# Tuning a minibinder against a LAMTOR5 protein

The target is late endosomal/lysosomal adaptor and MAPK and MTOR activator 5, from Kazachstania: MSESATDKGNKPLGTLIFDENNNILLCSGIGKSRKQDIIQLATLHVDDEGFAMVEDKQAGLTVSLFRDEDMTTVVYTKT

The starting design is a 75-residue minibinder: QEEEEEEEEMSEEVREALQAIKRAIKQGASRRTIFRDILKYIIKALRKGGAAAALELLEFLEELLEEEEEEEEKQ

This is the structural model for those sequences.
């Protein structure tokens, strides 16, 4: 079994950070082309620590999200 | 020795965050735990130093995570 995943996996492909009014505080990488995700991400259920990790299988992405008080941070990685 | 300080010197807050994440990886923390910590540190950097600090942390995290993946794939 050969594994060649040195250029994928945990590397952040993009980020989005937004506040509770959906104002974008920071976007980078593929986050710049996925700003409309904010509408759905703002309502994503998180665990007791404010964290969620879900997959967007159509895009081949893993979406990691943390919500703290009034800010939400999102990082996209390749599945 | 070299006068190029911009990319090799980071704020202490970013350095502390990178050290904490590296320690969690070496302790065998799950991918979920590692990213939870990463996101918490990104928010902290943004609150203290604005977008510039958060982006700086992201750049170094990209390098850190690539290095850790390369080491684990060498078996």
């Amino acid at each position: 079994m050969s594994e060649s995943a040195t250029d994928k996996g945990n590397k952040p492909l993009g980020t989005l950070i937004f506040d509770e009014n959906n104002n974008i505080l920071l976007c980078s990488g593929i986050g710049k082309s996925r700003k409309q995700d904010i509408i759905q991400l703002a309502t994503l259920h998180v665990d007791d620590e404010g964290f969620a990790m879900v997959e967007d299988k159509q895009a081949g992405l893993t979406v990691s999200l943390f919500r703290d008080e009034d800010m939400t941070t999102v990082v996209y990685t390749k599945t | 020795q070299e006068e190029e300080e911009e990319e090799e010197e980071m704020s202490e807050e970013v350095r502390e965050a990178l050290q904490a994440i590296k320690r969690a990886i070496k302790q065998g923390a799950s991918r979920r735990t590692i990213f939870r910590d990463i996101l918490k540190y990104i928010i902290k950097a943004l609150r203290k130093g604005g977008a510039a600090a958060a982006l700086e942390l992201l750049e170094f995290l990209e390098e850190l995570l690539e290095e850790e993946e390369e080491e684990e794939e060498k078996q």

The site spans several target strands and nearby loops. Binder helix 2 crosses a largely hydrophobic surface, including target Phe51, Phe66, Met71 and Val75, bordered by acidic residues. Helix 3 runs from target Leu26 to the loop holding Asn10, Lys11 and Pro12.

All structures and changes in binding here are predicted, not measured. Every mutation is in the binder, and each step is compared with the current lead, the best design up to that point.

## Step 1

Would Phe35→Met + Leu46→Phe disrupt binding to the target?

Result: No, predicted binding improves, and both mutations enter the current lead. On helix 2, flexible Met35 keeps the phenylalanine's partners, including target Phe51, Met53 and Val75. Phe46 retains target Ile17, Leu25 and Met71 and adds Leu26. The larger ring may cover this hydrophobic patch better, but neither mutation is tested alone.

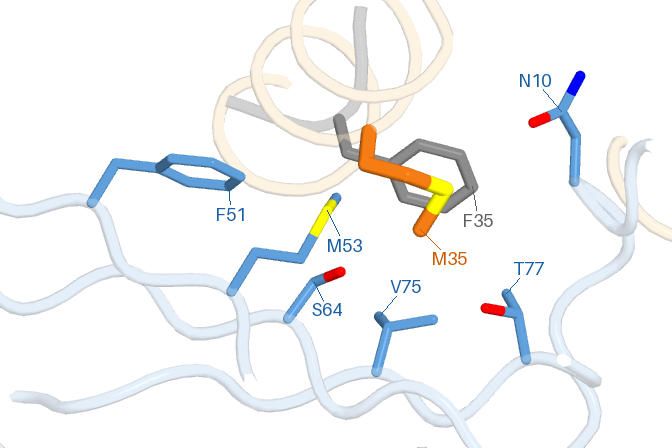
Phe35→Met, with the old side chain gray, the new one orange, and target residues including Phe51, Met53 and Val75 blue. In every panel, a dashed line is a polar contact in that particular model; the text goes by what most predictions agree on, which may be fewer bonds.

## Step 2

With Ile34→Leu + Glu72→Met, is binding increased, decreased or unchanged?

Result: Essentially unchanged in the prediction, so the lead stands. Either side chain at binder position 34 only grazes target Asn10, and position 72 makes no lasting contact before or after.

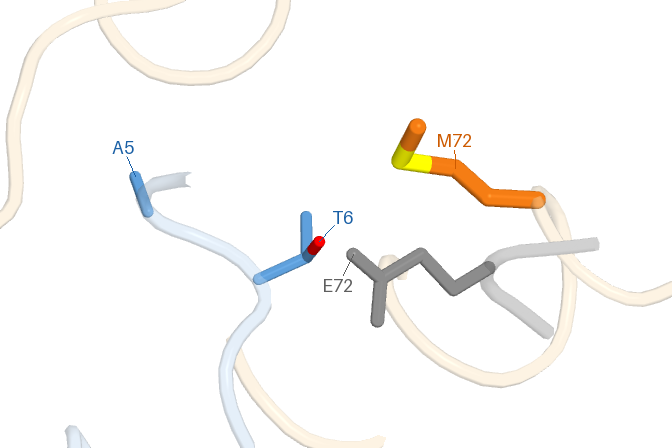
Glu72→Met, shown with target Ala5 and Thr6.

## Step 3

Up, down or flat: how does Ala51→Glu affect binding?

Result: Flat, as modelled, and the mutation is dropped. The longer glutamate on helix 3 rests against target Leu26, which alanine hardly reaches. A charged group may gain little from a hydrophobic neighbor.

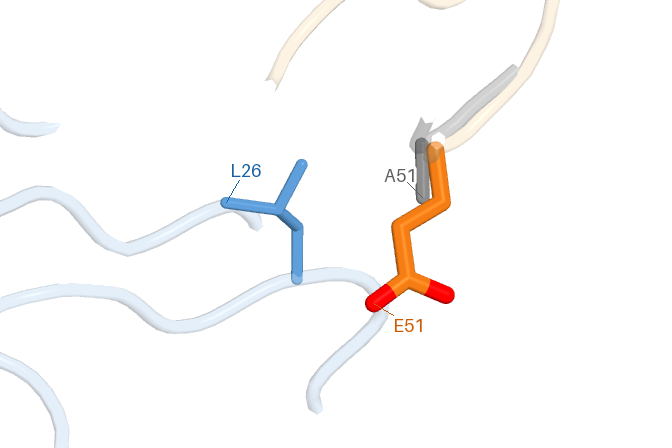
Ala51→Glu beside target Leu26.

## Step 4

Would the Glu62→Gln variant be a stronger or a weaker candidate?

Result: Neither; its predicted binding seems equivalent, and Glu62 stays. The glutamate skims target Lys11 and Pro12, while glutamine's amide hydrogen-bonds to the Pro12 backbone. That bond may merely replace one with water.

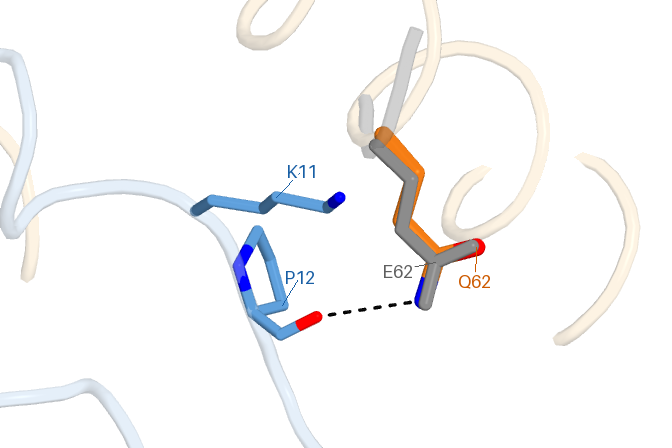
Glu62→Gln with target Lys11 and Pro12.

## Step 5

Would Ile43→Gln + Leu65→Ile make the design bind any differently from the current lead?

Result: Yes, it is predicted to bind more strongly, and both mutations are kept. Gln43 preserves isoleucine's packing against target Phe66 and Met71 and adds a hydrogen bond to Thr73. Binder Ile65 meets the same loop residues as the leucine. The new bond is a plausible cause, though the pair shares the credit.

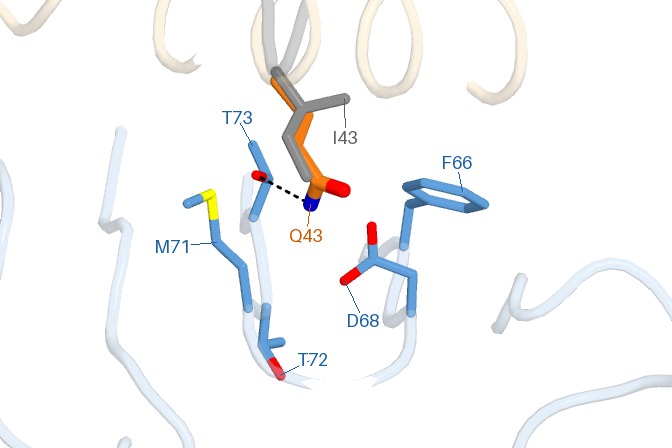
Ile43→Gln among target Phe66, Met71 and Thr73.

## Step 6

Would Arg31→Ser + Glu63→Arg disrupt binding?

Result: No, computed binding looks undisturbed, and the lead is retained. The short serine gives up arginine's hydrogen bonds to target Thr77 and the Gly9 and Lys78 backbones, while binder position 63 stays off the interface. Those bonds appear to be worth little overall.

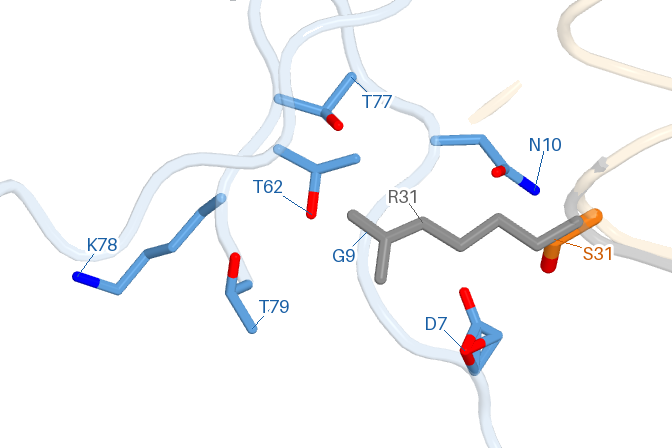
Arg31→Ser near target Gly9, Asn10, Thr77 and Lys78.

## Step 7

Does Ile42→Leu + Gln43→His + Glu69→Lys + Glu72→Asp leave binding increased, decreased or unchanged?

Result: About unchanged, by prediction, so none is adopted. Leu42 still lies against target Thr73, and His43 keeps the hydrogen bond there while adding one to target Asp68. On helix 3, Glu69's packing and Glu72's salt bridge with target Lys8 fall away. Gains and losses may cancel.

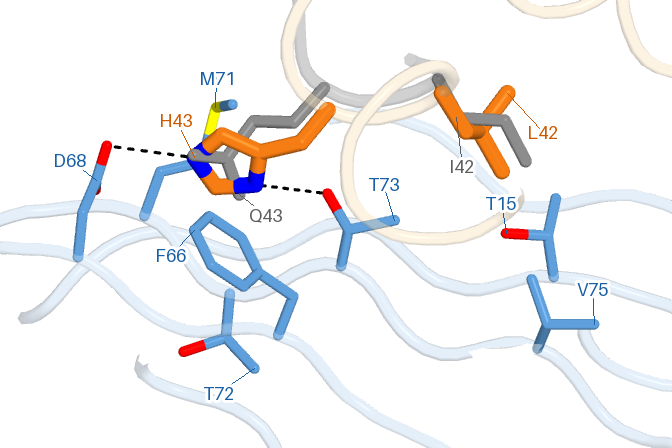
Gln43→His and Ile42→Leu with target Phe66, Asp68, Met71 and Thr73.

## Step 8

Does binding go up, go down or stay flat with Leu58→Ile?

Result: Predicted binding goes up, and Ile58 joins the lead. It keeps leucine's contact with target Thr15 but leaves Pro12, which binder Glu62 now meets. Binder Glu72 loses its salt bridge to target Lys8. Branching nearer the backbone may fit better here, but the contacts offer no clear explanation.

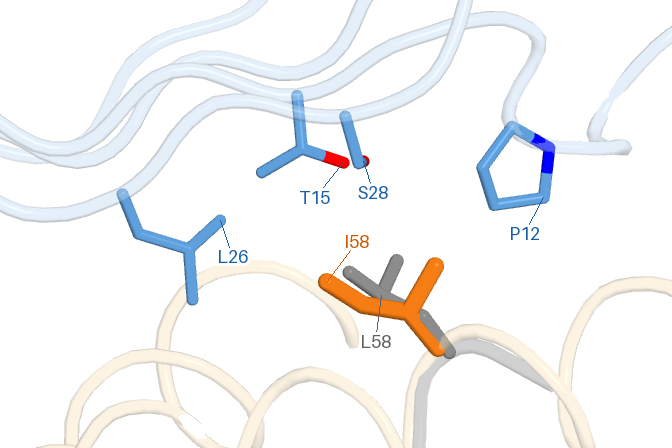
Leu58→Ile with target Pro12, Thr15, Leu26 and Ser28.

## Step 9

Would Arg31→Ser + Arg32→Leu + Phe60→Gly + Glu62→Tyr make a stronger or a weaker candidate?

Result: Stronger, the prediction suggests, and all four carry forward. Ser31 trades arginine's hydrogen bonds for one from its own backbone to target Asn10. Leu32 gives up target Asp47 and Phe51, but binder Arg36 picks up the Asp47 salt bridge and binder Lys40 reaches Phe51.

Tyr62 lies against target Lys11 and Pro12 as glutamate does, and its ring may suit proline better. Position 60 has no steady contact either way. Binder Leu61 gains target Pro12, while Met35 loses some packing. With so much shifting, no single cause stands out.

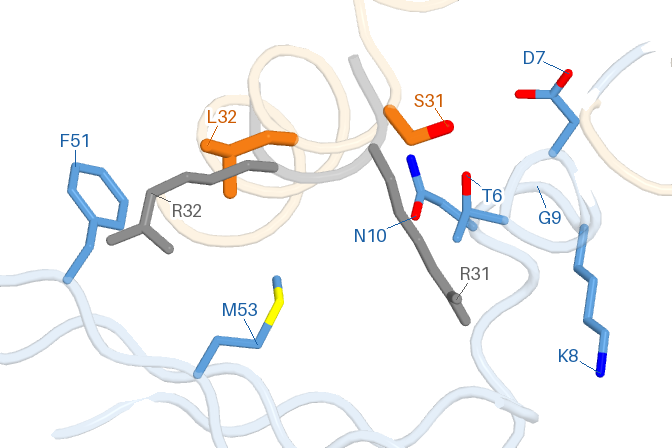
Arg31→Ser and Arg32→Leu near target Asn10, Phe51 and Met53.

## Step 10

Would Arg47→Tyr + Ala51→Thr + Ile65→Val + Glu66→Tyr disrupt binding?

Result: Yes, predicted binding is severely weakened, and the set is discarded. Tyr47 replaces salt bridges to target Asp68 and Asp70 with a hydrogen bond to Asp70. Val65 exchanges target Asn10 for Asp7, Thr51 settles against target Leu26, and Tyr66 only brushes target Lys11. Lost charge pairing is a likely cost, though the smaller valine may contribute.

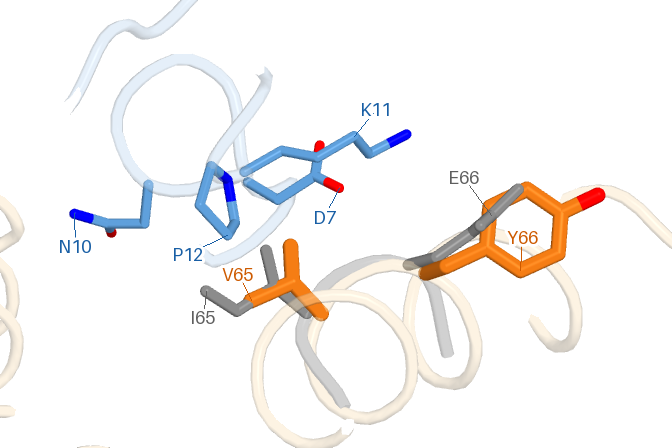
Ile65→Val and Glu66→Tyr with target Asp7, Asn10, Lys11 and Pro12.

## Step 11

Is binding increased, decreased or unchanged by Arg36→Asn + Ile42→Ala + Gln43→Tyr + Ile65→Arg?

Result: Sharply decreased in the prediction, so the lead holds. Neutral Asn36 loses the salt bridges to target Asp47 and Glu49. Ala42 scarcely reaches target Thr73, and Tyr43 hydrogen-bonds to target Asp68 instead of Thr73. Arg65 gives up the packing against target Asn10 and Lys11. Any of these losses could matter.

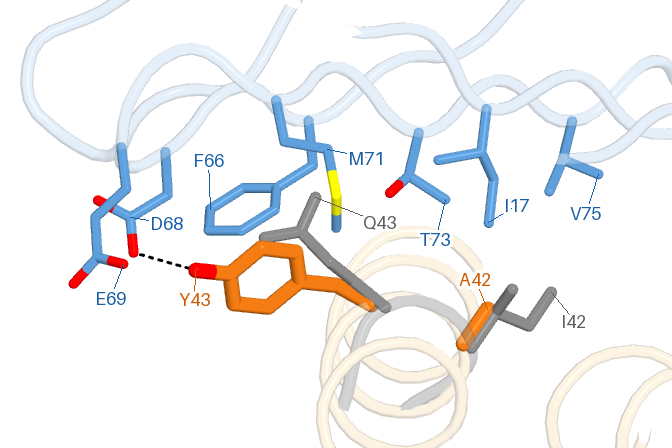
Gln43→Tyr and Ile42→Ala among target Phe66, Asp68, Met71 and Thr73.

## Step 12

Up, down or flat: what does Ala54→Ile do to binding?

Result: Down, as computed, so Ala54 remains. Isoleucine presses against target Leu26, which alanine only grazes, and neighboring binder Leu55 loses its contact there. New contacts appear elsewhere without rescuing the design. The extra bulk may disturb how helix 3 sits.

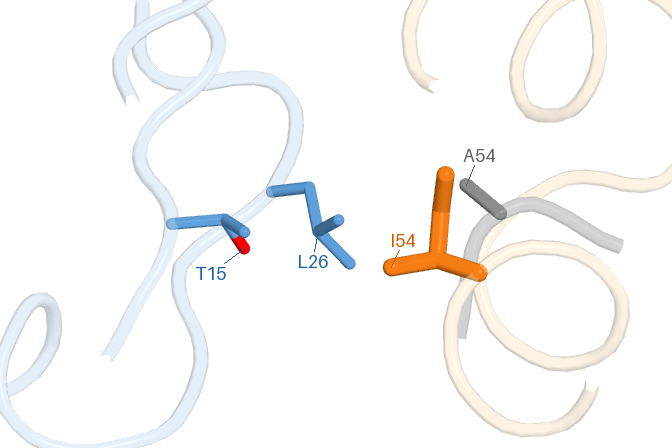
Ala54→Ile beside target Thr15 and Leu26.

## Step 13

Would the Ser31→His + Ile65→Gln variant be a stronger or a weaker candidate?

Result: Weaker, it seems from the prediction, and neither is kept. His31 retains the backbone hydrogen bond to target Asn10 and also bonds through its side chain. Gln65 meets target Asn10 and Lys11, like isoleucine. The contacts do not explain the decline, though position 65 may prefer a less polar residue.

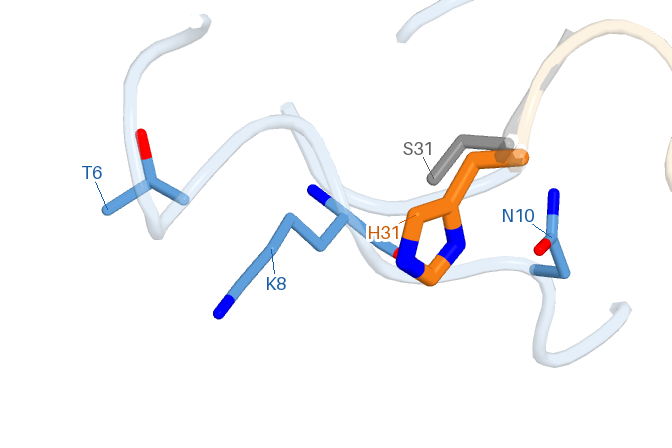
Ser31→His with target Thr6, Lys8 and Asn10.

## Step 14

Would the Leu55→Ile variant bind any differently from the current lead?

Result: No, essentially no difference is predicted, and Leu55 stays. Both isomers rest against target Leu26, presumably offering it similar hydrophobic surface.

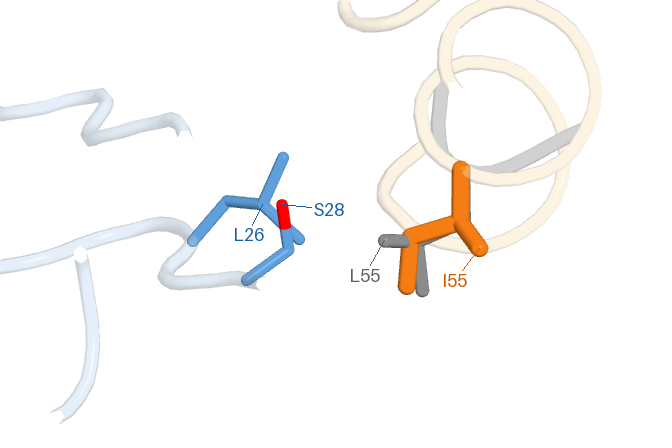
Leu55→Ile next to target Leu26 and Ser28.

## Step 15

Would Lys40→Arg + Phe46→Tyr + Leu55→Met + Ile65→Tyr disrupt binding?

Result: No, modelled binding looks much the same, and the lead is unaltered. Arg40 and Tyr46 keep their predecessors' partners, and Met55 adds target Ser28. Tyr65 holds target Asn10 and Lys11, hydrogen-bonds to Asp7 and reaches Pro12, which binder Tyr62 loses. These broadly similar chemistries seem tolerated, but the extra reach brings no net gain.

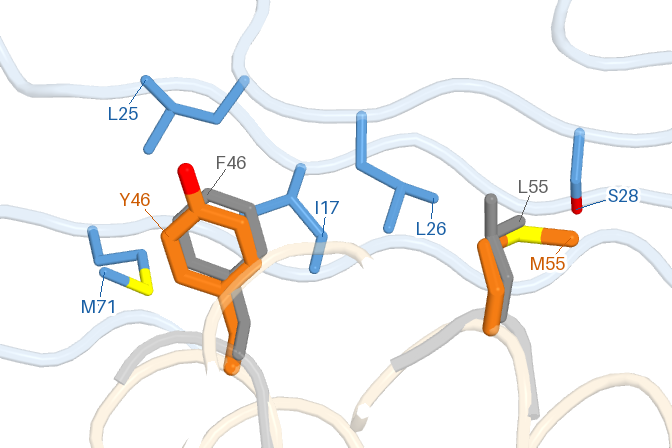
Phe46→Tyr and Leu55→Met with target Ile17, Leu25, Leu26, Ser28 and Met71.

## Step 16

With Leu55→Asp + Glu67→Ala, is binding increased, decreased or unchanged?

Result: Roughly unchanged, as predicted, and neither is adopted. The short, charged Asp55 has only glancing contact with target Leu26 and Ser28, and binder position 67 remains off the interface. Leucine's packing against Leu26 therefore seems dispensable.

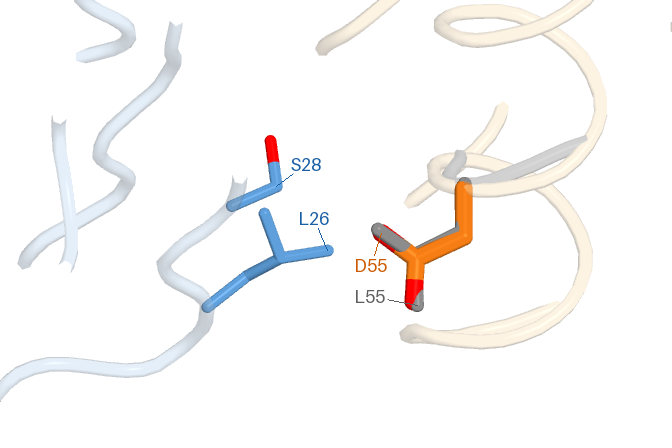
Leu55→Asp beside target Leu26 and Ser28.

## What does this target want from a binder?

The best design is the lead from step 9, which also carries the mutations of steps 1, 5 and 8 and is predicted to bind far better than the start: QEEEEEEEEMSEEVREALQAIKRAIKQGASSLTIMRDILKYIQKAFRKGGAAAALELIEGLYELIEEEEEEEEKQ

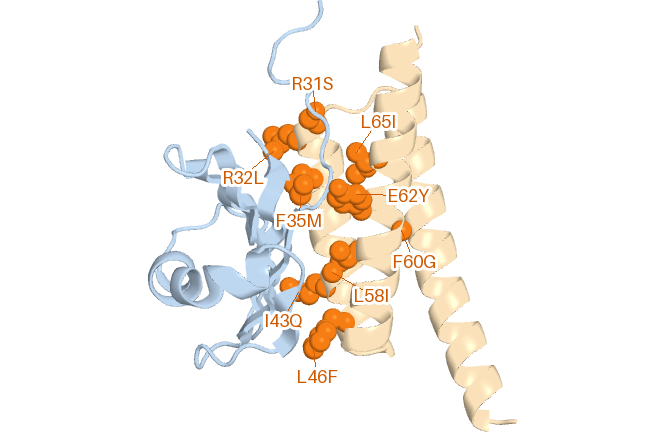
The final complex, with the target pale blue, the binder pale orange, and side chains that differ from the start as orange spheres.

The predictions favor a hydrophobic face on binder helix 2. In the confidently modelled final interface, Leu39 lies centrally among target Phe51, Phe66 and Val75, flanked by binder Met35 and Ile42, although Leu39 itself is never varied. An aromatic ring at position 46 covers target Ile17, Leu25 and Leu26, and binder Gln43 combines packing with a hydrogen bond to target Thr73.

At the edges they favor positive charge, with binder Arg36 facing target Asp47 and Glu49, and binder Arg47 facing target Asp68 and Asp70. Both of the steepest predicted declines remove one of these arginines, albeit alongside other mutations.

On helix 3 they favor Ile58 against target Thr15, the only gain traced to a single mutation, and a sizeable, mostly nonpolar residue at position 65 against target Asn10 and Lys11. Positions 31 and 55 appear tolerant. The predictions argue against a bulky isoleucine at 54 and, less certainly, against shrinking Ile42 or placing valine, glutamine or arginine at 65. Extra contacts alone often leave predicted binding no better.